A glutamate at the end of a helix, with an aspartate just beyond it, marks this site on the nitrogen regulatory protein PII from Saprospira. The binder is a nanobody, numbered sequentially rather than by an antibody scheme. All structures and outcomes here come from computer prediction, and binding has not been measured.

Target sequence: MNIVKSVKIEVILESIQVERFIEMLEEAGAHGYTLFGNISGKGQNGMLDHNCRAKIFANSYLFTICSEEVAQNILPQIALFLEDCSGSCFTSEVNHLKL

Starting nanobody: QVQLVESGGGLVQAGGSLRLSCAVSGRTDDVKAMGWFRQAPGKEREFVATIGVRRGTTLYADSVKGRFTISRDTAKNMVFLQMNSLKIEDTALYYCAVWRRGGPGLYVRPENVDYWGQGTQVTVSS

Co-folded model of the target and the binder:
Amino acid sequence: MNIVKSVKIEVILESIQVERFIEMLEEAGAHGYTLFGNISGKGQNGMLDHNCRAKIFANSYLFTICSEEVAQNILPQIALFLEDCSGSCFTSEVNHLKL
Amino acid sequence: QVQLVESGGGLVQAGGSLRLSCAVSGRTDDVKAMGWFRQAPGKEREFVATIGVRRGTTLYADSVKGRFTISRDTAKNMVFLQMNSLKIEDTALYYCAVWRRGGPGLYVRPENVDYWGQGTQVTVSS
Repeated sequence: MNIVKSVKIEVILESIQVERFIEMLEEAGAHGYTLFGNISGKGQNGMLDHNCRAKIFANSYLFTICSEEVAQNILPQIALFLEDCSGSCFTSEVNHLKL
Repeated sequence: QVQLVESGGGLVQAGGSLRLSCAVSGRTDDVKAMGWFRQAPGKEREFVATIGVRRGTTLYADSVKGRFTISRDTAKNMVFLQMNSLKIEDTALYYCAVWRRGGPGLYVRPENVDYWGQGTQVTVSS
């Protein structure tokens, strides 16, 4: 059994930024990502219209799993990407079953 | 249009320090980040450091991390590069760089820079 300690990087951002973000992520060393478009949620300043999620494709969620070395290179670039757009980034340690 | 004026270059002995300044003027309302690149003779222009204008997020090239510090004066639209523990390898023409909102997201690539200064020479002698 091949279990490798890794870093999961999760990002929530405006859907219009996703293409640019993915380009940055891959240039910075990520080998892949998982993208969920059309998500719903509430932030400190955000509400969906009428308690409805009428514009749920306005935000997207993605994650990537990488080594700590790659994460250390990527995270400052994510922070700089999010300087002028809405978004959140979270990290966690994970055990990745490499097949 | 954005105008960039660098200053502070010069000759310094290895182990010494210099502080570069860049005044950014003109239409600055959509400036996203400010920073520095450098170009040694016969080499490609390489990323040194950047700082975001809204939150002050910094990014450094590995070769300068721990020795160089980027900062800005928000009131005056100035960006500074404090260079400590200088090495002969730091000898280069240093360019101020500005990125606008809505551009490509990867700051380390020189083709993603929107405005360049004229450069200020830093020469480190042994």

That acidic pair is the target's Glu83 and Asp84. The site spans two helical stretches, Arg20 to Ala28 and Pro76 to Glu83, and residues named outside these and Asp84 belong to the binder. Initially, CDR2 hydrogen-bonds to Glu83, Lys32 in CDR1 forms a salt bridge with Asp84, and CDR3 reaches from Leu80 to Glu27. Each mutant is built on and compared with the working design, the best so far.

The first mutant, p.Gly56Lys, p.Gly102Asn, p.Gly105Glu and p.Arg109Lys, ranks far worse and has no reliable pose. Gly56 had a backbone hydrogen bond to the target's Glu83, and Arg109 a salt bridge with Glu27. Three glycines gain side chains at once, so crowding is plausible.

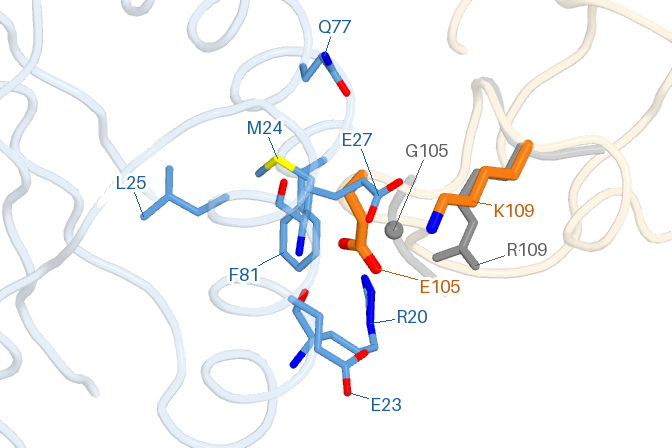
Swaps p.Gly105Glu and p.Arg109Lys overlaid on the earlier pose near target Met24 and Glu27, with old side chains gray, new ones orange and target residues blue. Only one of the repeated predictions is pictured each time, with dashes for its possible hydrogen bonds; the text goes by what most predictions agree on, which may be fewer bonds.

With p.Gly52Phe and p.Arg109Ile, predicted affinity is much lower, and the model cannot place the binder with confidence. Gly52 in CDR2 only grazes the target's Leu80 and Glu83 but may lack room for a ring. Isoleucine cannot reproduce the salt bridge to Glu27.

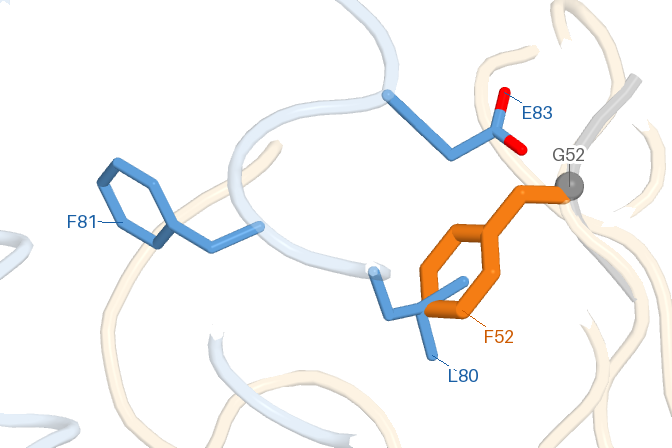
Swap p.Gly52Phe overlaid on the earlier pose beside target Leu80, Phe81 and Glu83.

Combining p.Gly52Asn, p.Arg101Lys and p.Gly105Asp also ranks far worse, with the pose uncertain. Arg101 lay against the target's Asp84, while Gly105 skimmed Arg20, Met24 and Phe81. An aspartate may be poorly solvated beside those last two hydrophobic residues.

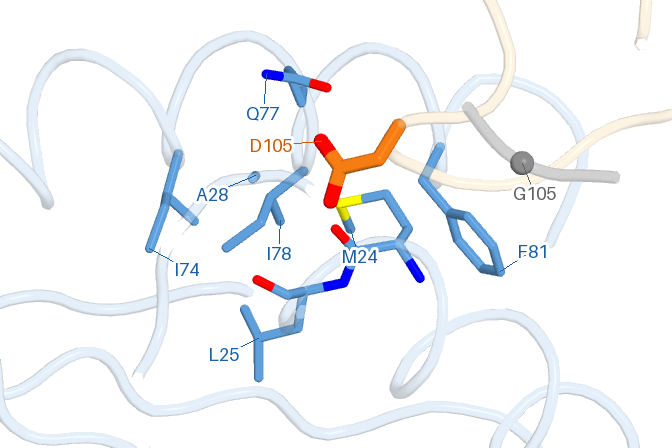
Swap p.Gly105Asp overlaid on the earlier pose near target Met24, Gln77 and Phe81.

The CDR2 swaps p.Arg54His, p.Thr57Ile and p.Leu59Arg are expected to reduce affinity sharply, and no dependable pose emerges. Arg54 and Thr57 both hydrogen-bonded to the target's Glu83, and Leu59 rested on Gln77 and Leu80. Isoleucine lacks threonine's hydroxyl, and arginine brings charge to a leucine surface, so either could contribute.

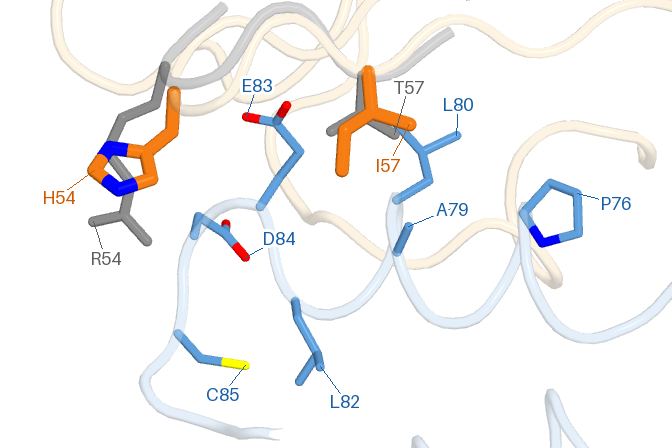
Swaps p.Thr57Ile and p.Arg54His overlaid on the earlier pose by target Leu80, Glu83 and Asp84.

Pairing p.Lys32Pro with p.Gly56Arg ranks far worse, again without a settled pose. Proline cannot supply the charge that Lys32 offered the target's Asp84, and a long side chain at 56 may distort the loop around Glu83.

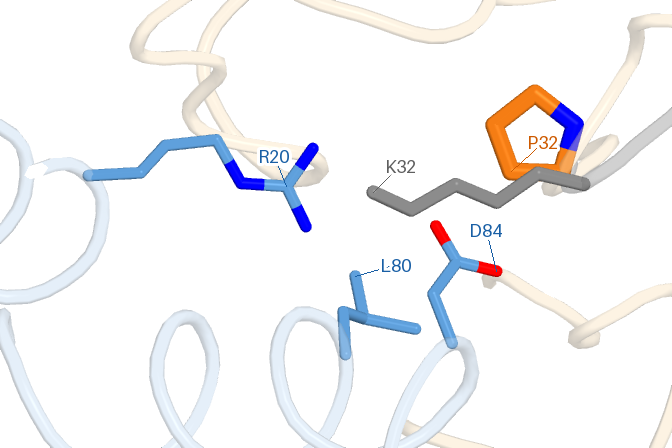
Swap p.Lys32Pro with target Arg20, Leu80 and Asp84.

The mutant carrying p.Val53Trp, p.Arg55Lys and p.Leu106Ala ranks better and becomes the working design. Trp53 gains a backbone hydrogen bond to the target's Glu83, and Lys55 bonds to that residue's backbone where arginine reached Leu82's. Ala106 gives up packing on Met24 but bonds to Glu27 through its backbone. Lys32 now hydrogen-bonds to the backbone of Leu80 and Phe81, although Leu59 leaves Leu80. The binder appears to seat more closely, with no single swap clearly responsible.

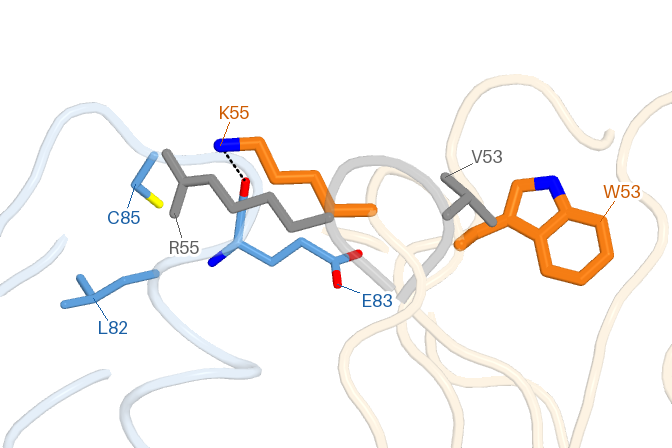
Swaps p.Arg55Lys and p.Val53Trp near target Leu82, Glu83 and Cys85.

For p.Lys32Phe, p.Gly105Lys, p.Val108His and p.Asn112His, predicted affinity is lower. Phe32 lies against the target's Leu80, Glu83 and Asp84, but its ring can make neither lysine's salt bridge nor its hydrogen bonds. His112 drops asparagine's bond to Glu27, and Lys105 and His108 offer little in return. Lost polar contacts probably account for the decline.

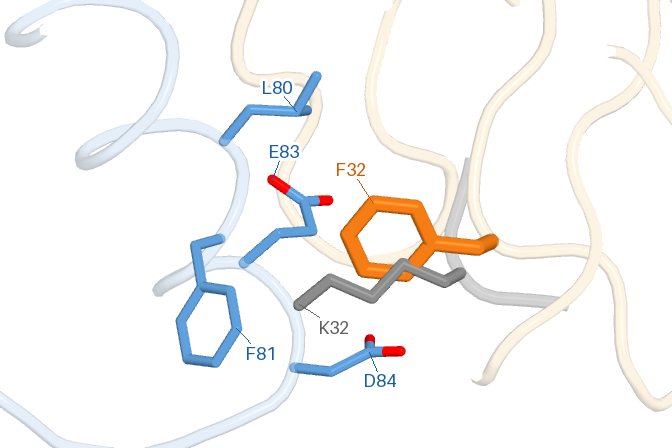
Swap p.Lys32Phe among target Leu80, Phe81, Glu83 and Asp84.

Together, the CDR3 swaps p.Arg100Leu, p.Gly102Leu, p.Tyr107Phe and p.Val113Tyr are expected to enhance affinity, and all are carried forward. Leu102 packs against the target's Arg20, though Gly103 loses its hydrogen bond there. Phe107 keeps tyrosine's contacts and adds packing on Gln77, so the hydroxyl seems dispensable. Positions 100 and 113 make no lasting contact, and any effect of theirs is presumably indirect.

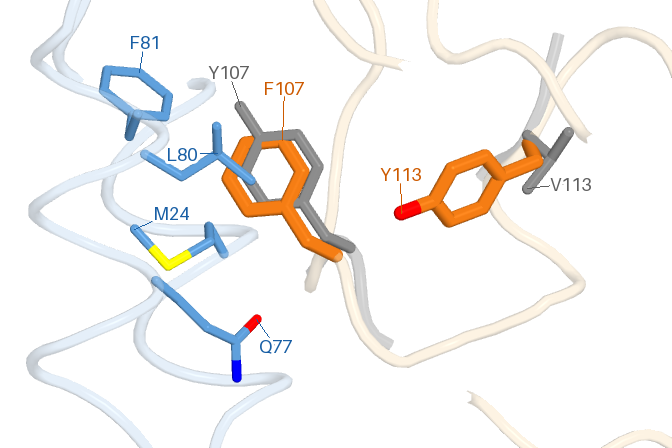
Swaps p.Tyr107Phe and p.Val113Tyr, with target Met24, Gln77, Leu80 and Phe81.

Introducing p.Trp53Leu, p.Lys55Phe, p.Ala106Leu and p.Val108Arg gives a mutant that ranks far worse. Leu53 loses the backbone hydrogen bond to the target's Glu83, Phe55 cannot donate lysine's side-chain bond, and Leu106 loses the backbone bond to Glu27. Arg108 only brushes Gln77, and Lys32 lets go of Phe81. Extra hydrophobic surface seems a poor trade for these bonds.

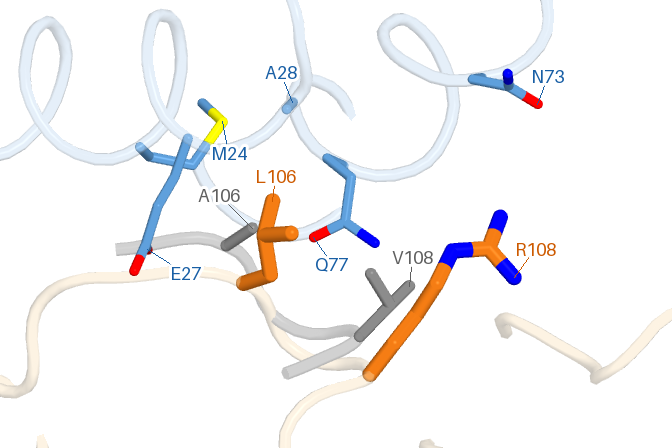
Swaps p.Ala106Leu and p.Val108Arg near target Glu27, Ala28 and Gln77.

Predicted affinity with p.Trp99Phe and p.Leu102Ile is higher, and the working design takes both. Position 99 has no steady target contact before or after, and Ile102 touches the target's Arg20 less than leucine did. Lys32 regains packing on Asp84, while Ala106 leaves Ala28. These contacts do not explain the gain.

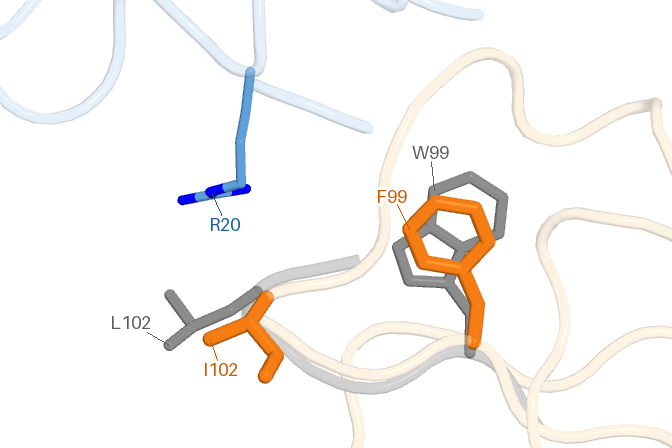
Swaps p.Leu102Ile and p.Trp99Phe, with target Arg20.

The set p.Thr50Tyr, p.Arg54Tyr and p.Arg109Asn ranks far worse and yields no trustworthy pose. It removes positive charges beside the target's Asp84 and Glu27, which may weaken attraction to both acidic patches. It also puts a large ring where Thr50 just touched Leu80.

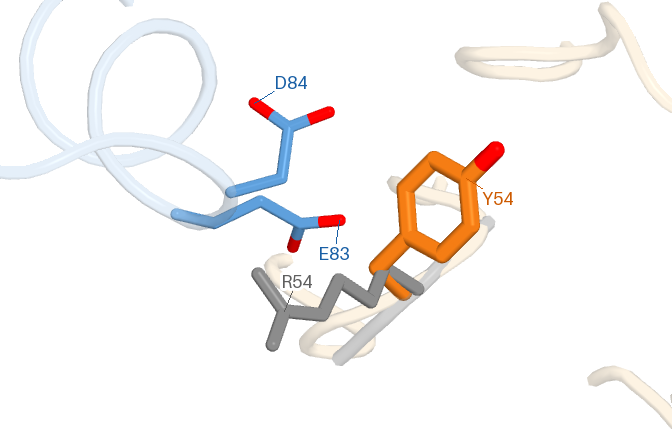
Swap p.Arg54Tyr overlaid on the earlier pose beside target Glu83 and Asp84.

With p.Gly56Ala, p.Ile102His and p.Phe107Tyr, the ranking is essentially unchanged, and the working design stays. Ala56 loses the backbone bond to the target's Glu83, His102 remains marginal at Arg20, and Tyr107 adds packing on Met24. Arg109 loses its salt bridge with Glu27, so that bridge seems dispensable here, perhaps offset by the new packing.

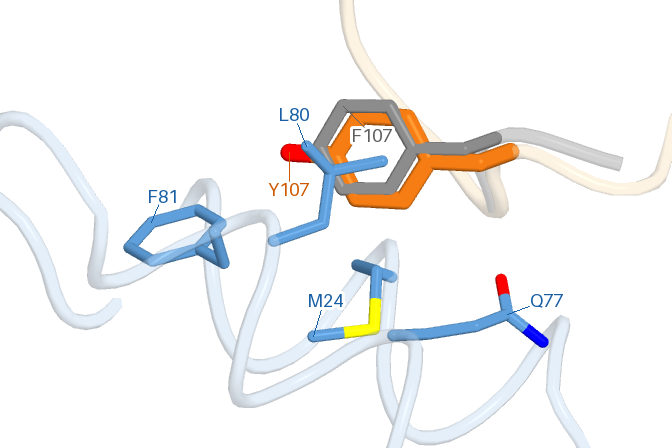
Swap p.Phe107Tyr against target Met24, Gln77, Leu80 and Phe81.

The pair p.Ala33Leu and p.Gly105Arg is expected to reduce affinity greatly, leaving the pose in doubt. Ala33 in CDR1 sat directly against the target's Leu80, and Gly105 skimmed Glu23, Met24 and Glu27. Either larger side chain could hold the surfaces apart, despite arginine's suitable charge.

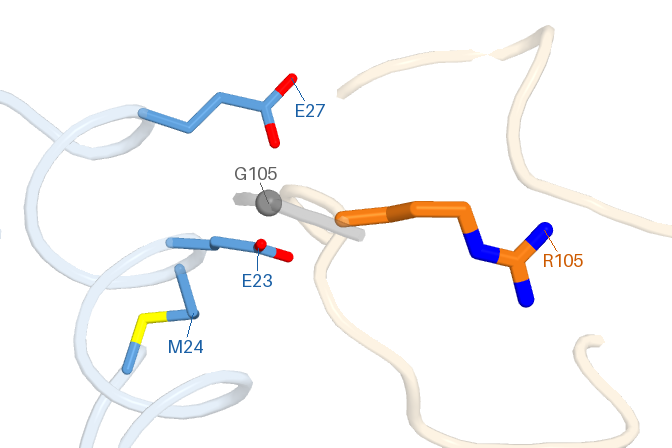
Swap p.Gly105Arg near target Glu23, Met24 and Glu27.

The mutant with p.Arg54Ala and p.Phe107Trp ranks far worse. Ala54 keeps the backbone bond to the target's Glu83 but no longer covers Asp84. Trp107 reaches Met24 yet loses the backbone bond to Gln77. The missing charge, the oversized ring or both may be responsible.

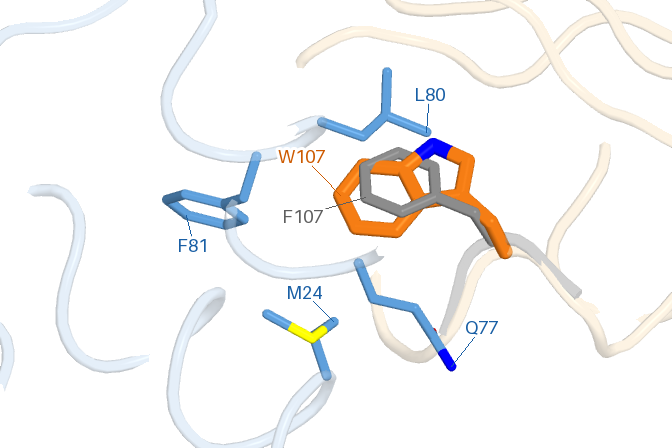
Swap p.Phe107Trp with target Met24, Gln77, Leu80 and Phe81.

For p.Lys32Arg, p.Arg54Tyr and p.Lys55Arg, predicted affinity is much lower. Arg32 keeps the salt bridge with the target's Asp84 but loses the bonds to the backbone of Leu80 and Phe81, and sits near the like-charged Arg20. Charge alone therefore seems insufficient at 32. Arg55 retains lysine's contacts, and Tyr54 packs on Glu83 and Asp84 without offering a countercharge.

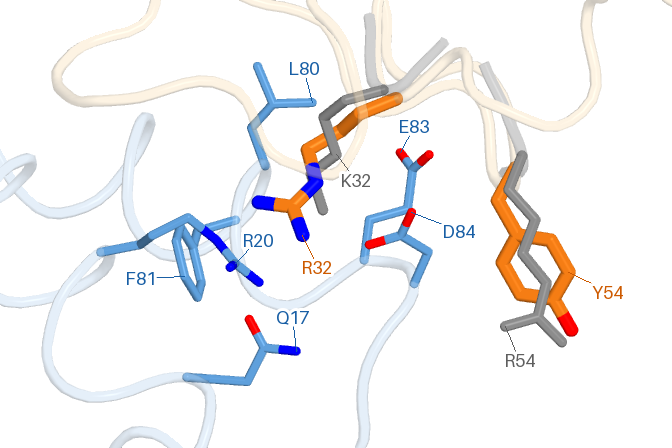
Swaps p.Lys32Arg and p.Arg54Tyr near target Arg20, Glu83 and Asp84.

Combining p.Trp53Arg, p.Leu59Ile, p.Gly105Val and p.Val108Ile ranks far worse. Ile59 adds contact with the target's Leu80, and Val105 and Ile108 hardly reach the surface. Arg53 loses the backbone bond to Glu83, Arg101 its salt bridge with Asp84, and Phe107 its bond to Gln77. Such scattered losses suggest that the loops have shifted.

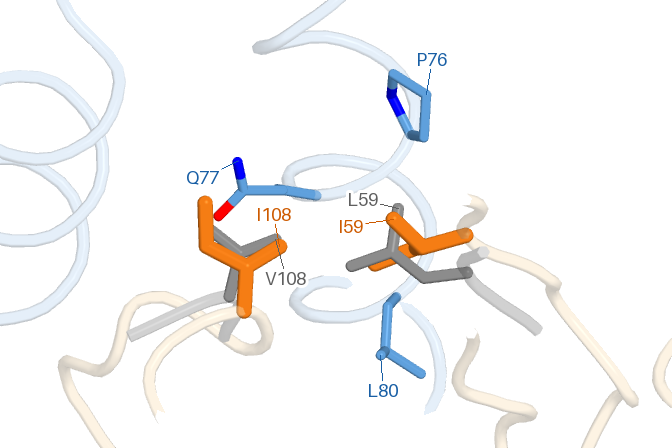
Swaps p.Leu59Ile and p.Val108Ile by target Pro76, Gln77 and Leu80.

With p.Lys32Asn, p.Ala33Gln, p.Gly105Asp and p.Phe107Tyr, predicted affinity is far lower and no convincing pose is found. Asparagine cannot form a salt bridge with the target's Asp84, glutamine may crowd Leu80, and aspartate brings negative charge near Glu23 and Glu27. Tyr107, tolerated earlier, is the least likely cause.

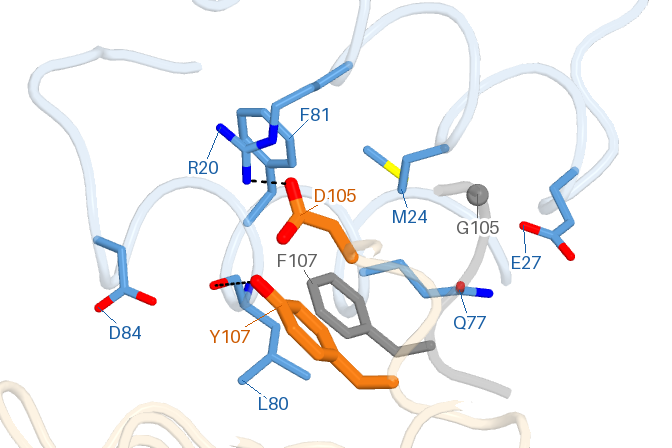
Swaps p.Phe107Tyr and p.Gly105Asp near target Met24, Glu27, Leu80 and Phe81.

The best design overall carries p.Val53Trp, p.Arg55Lys, p.Trp99Phe, p.Arg100Leu, p.Gly102Ile, p.Leu106Ala, p.Tyr107Phe and p.Val113Tyr. It ranks far better than the start, and its interface is predicted with confidence.

Final nanobody: QVQLVESGGGLVQAGGSLRLSCAVSGRTDDVKAMGWFRQAPGKEREFVATIGWRKGTTLYADSVKGRFTISRDTAKNMVFLQMNSLKIEDTALYYCAVFLRIGPGAFVRPENYDYWGQGTQVTVSS

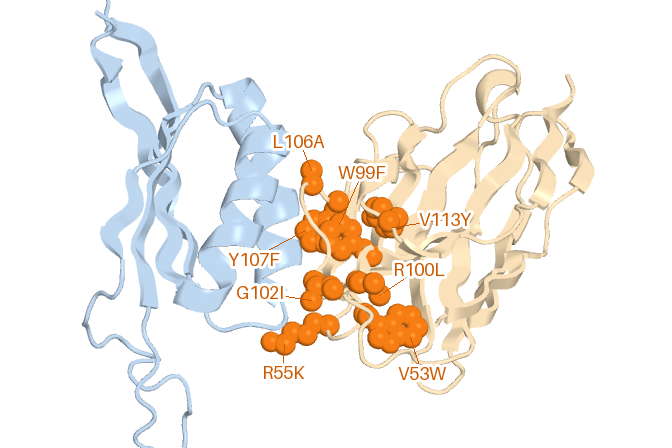
The final complex, with the target pale blue, the binder pale orange and side chains that differ from the start as orange spheres.

The predictions favor a binder that wraps the target's Glu83 in CDR2 backbone hydrogen bonds, with Trp53, Lys55, a small residue at 56 and the hydroxyl of Thr57. Around Asp84 they favor positive side chains: Arg54, Arg101 and especially Lys32, which also bonds to the backbone of Leu80 and Phe81. The target's surface from Pro76 to Phe81 suits hydrophobic partners, namely a small Ala33, Leu59, and phenylalanine or tyrosine at 107. Glu27 is met by the Ala106 backbone, Asn112 and Arg109.

The predictions disfavor replacing Lys32 or Arg54, enlarging Ala33, Gly52 or Gly105, and trading hydrogen bonds for bulk. Every mutant changes several residues, so these preferences are inferred from patterns rather than isolated swaps.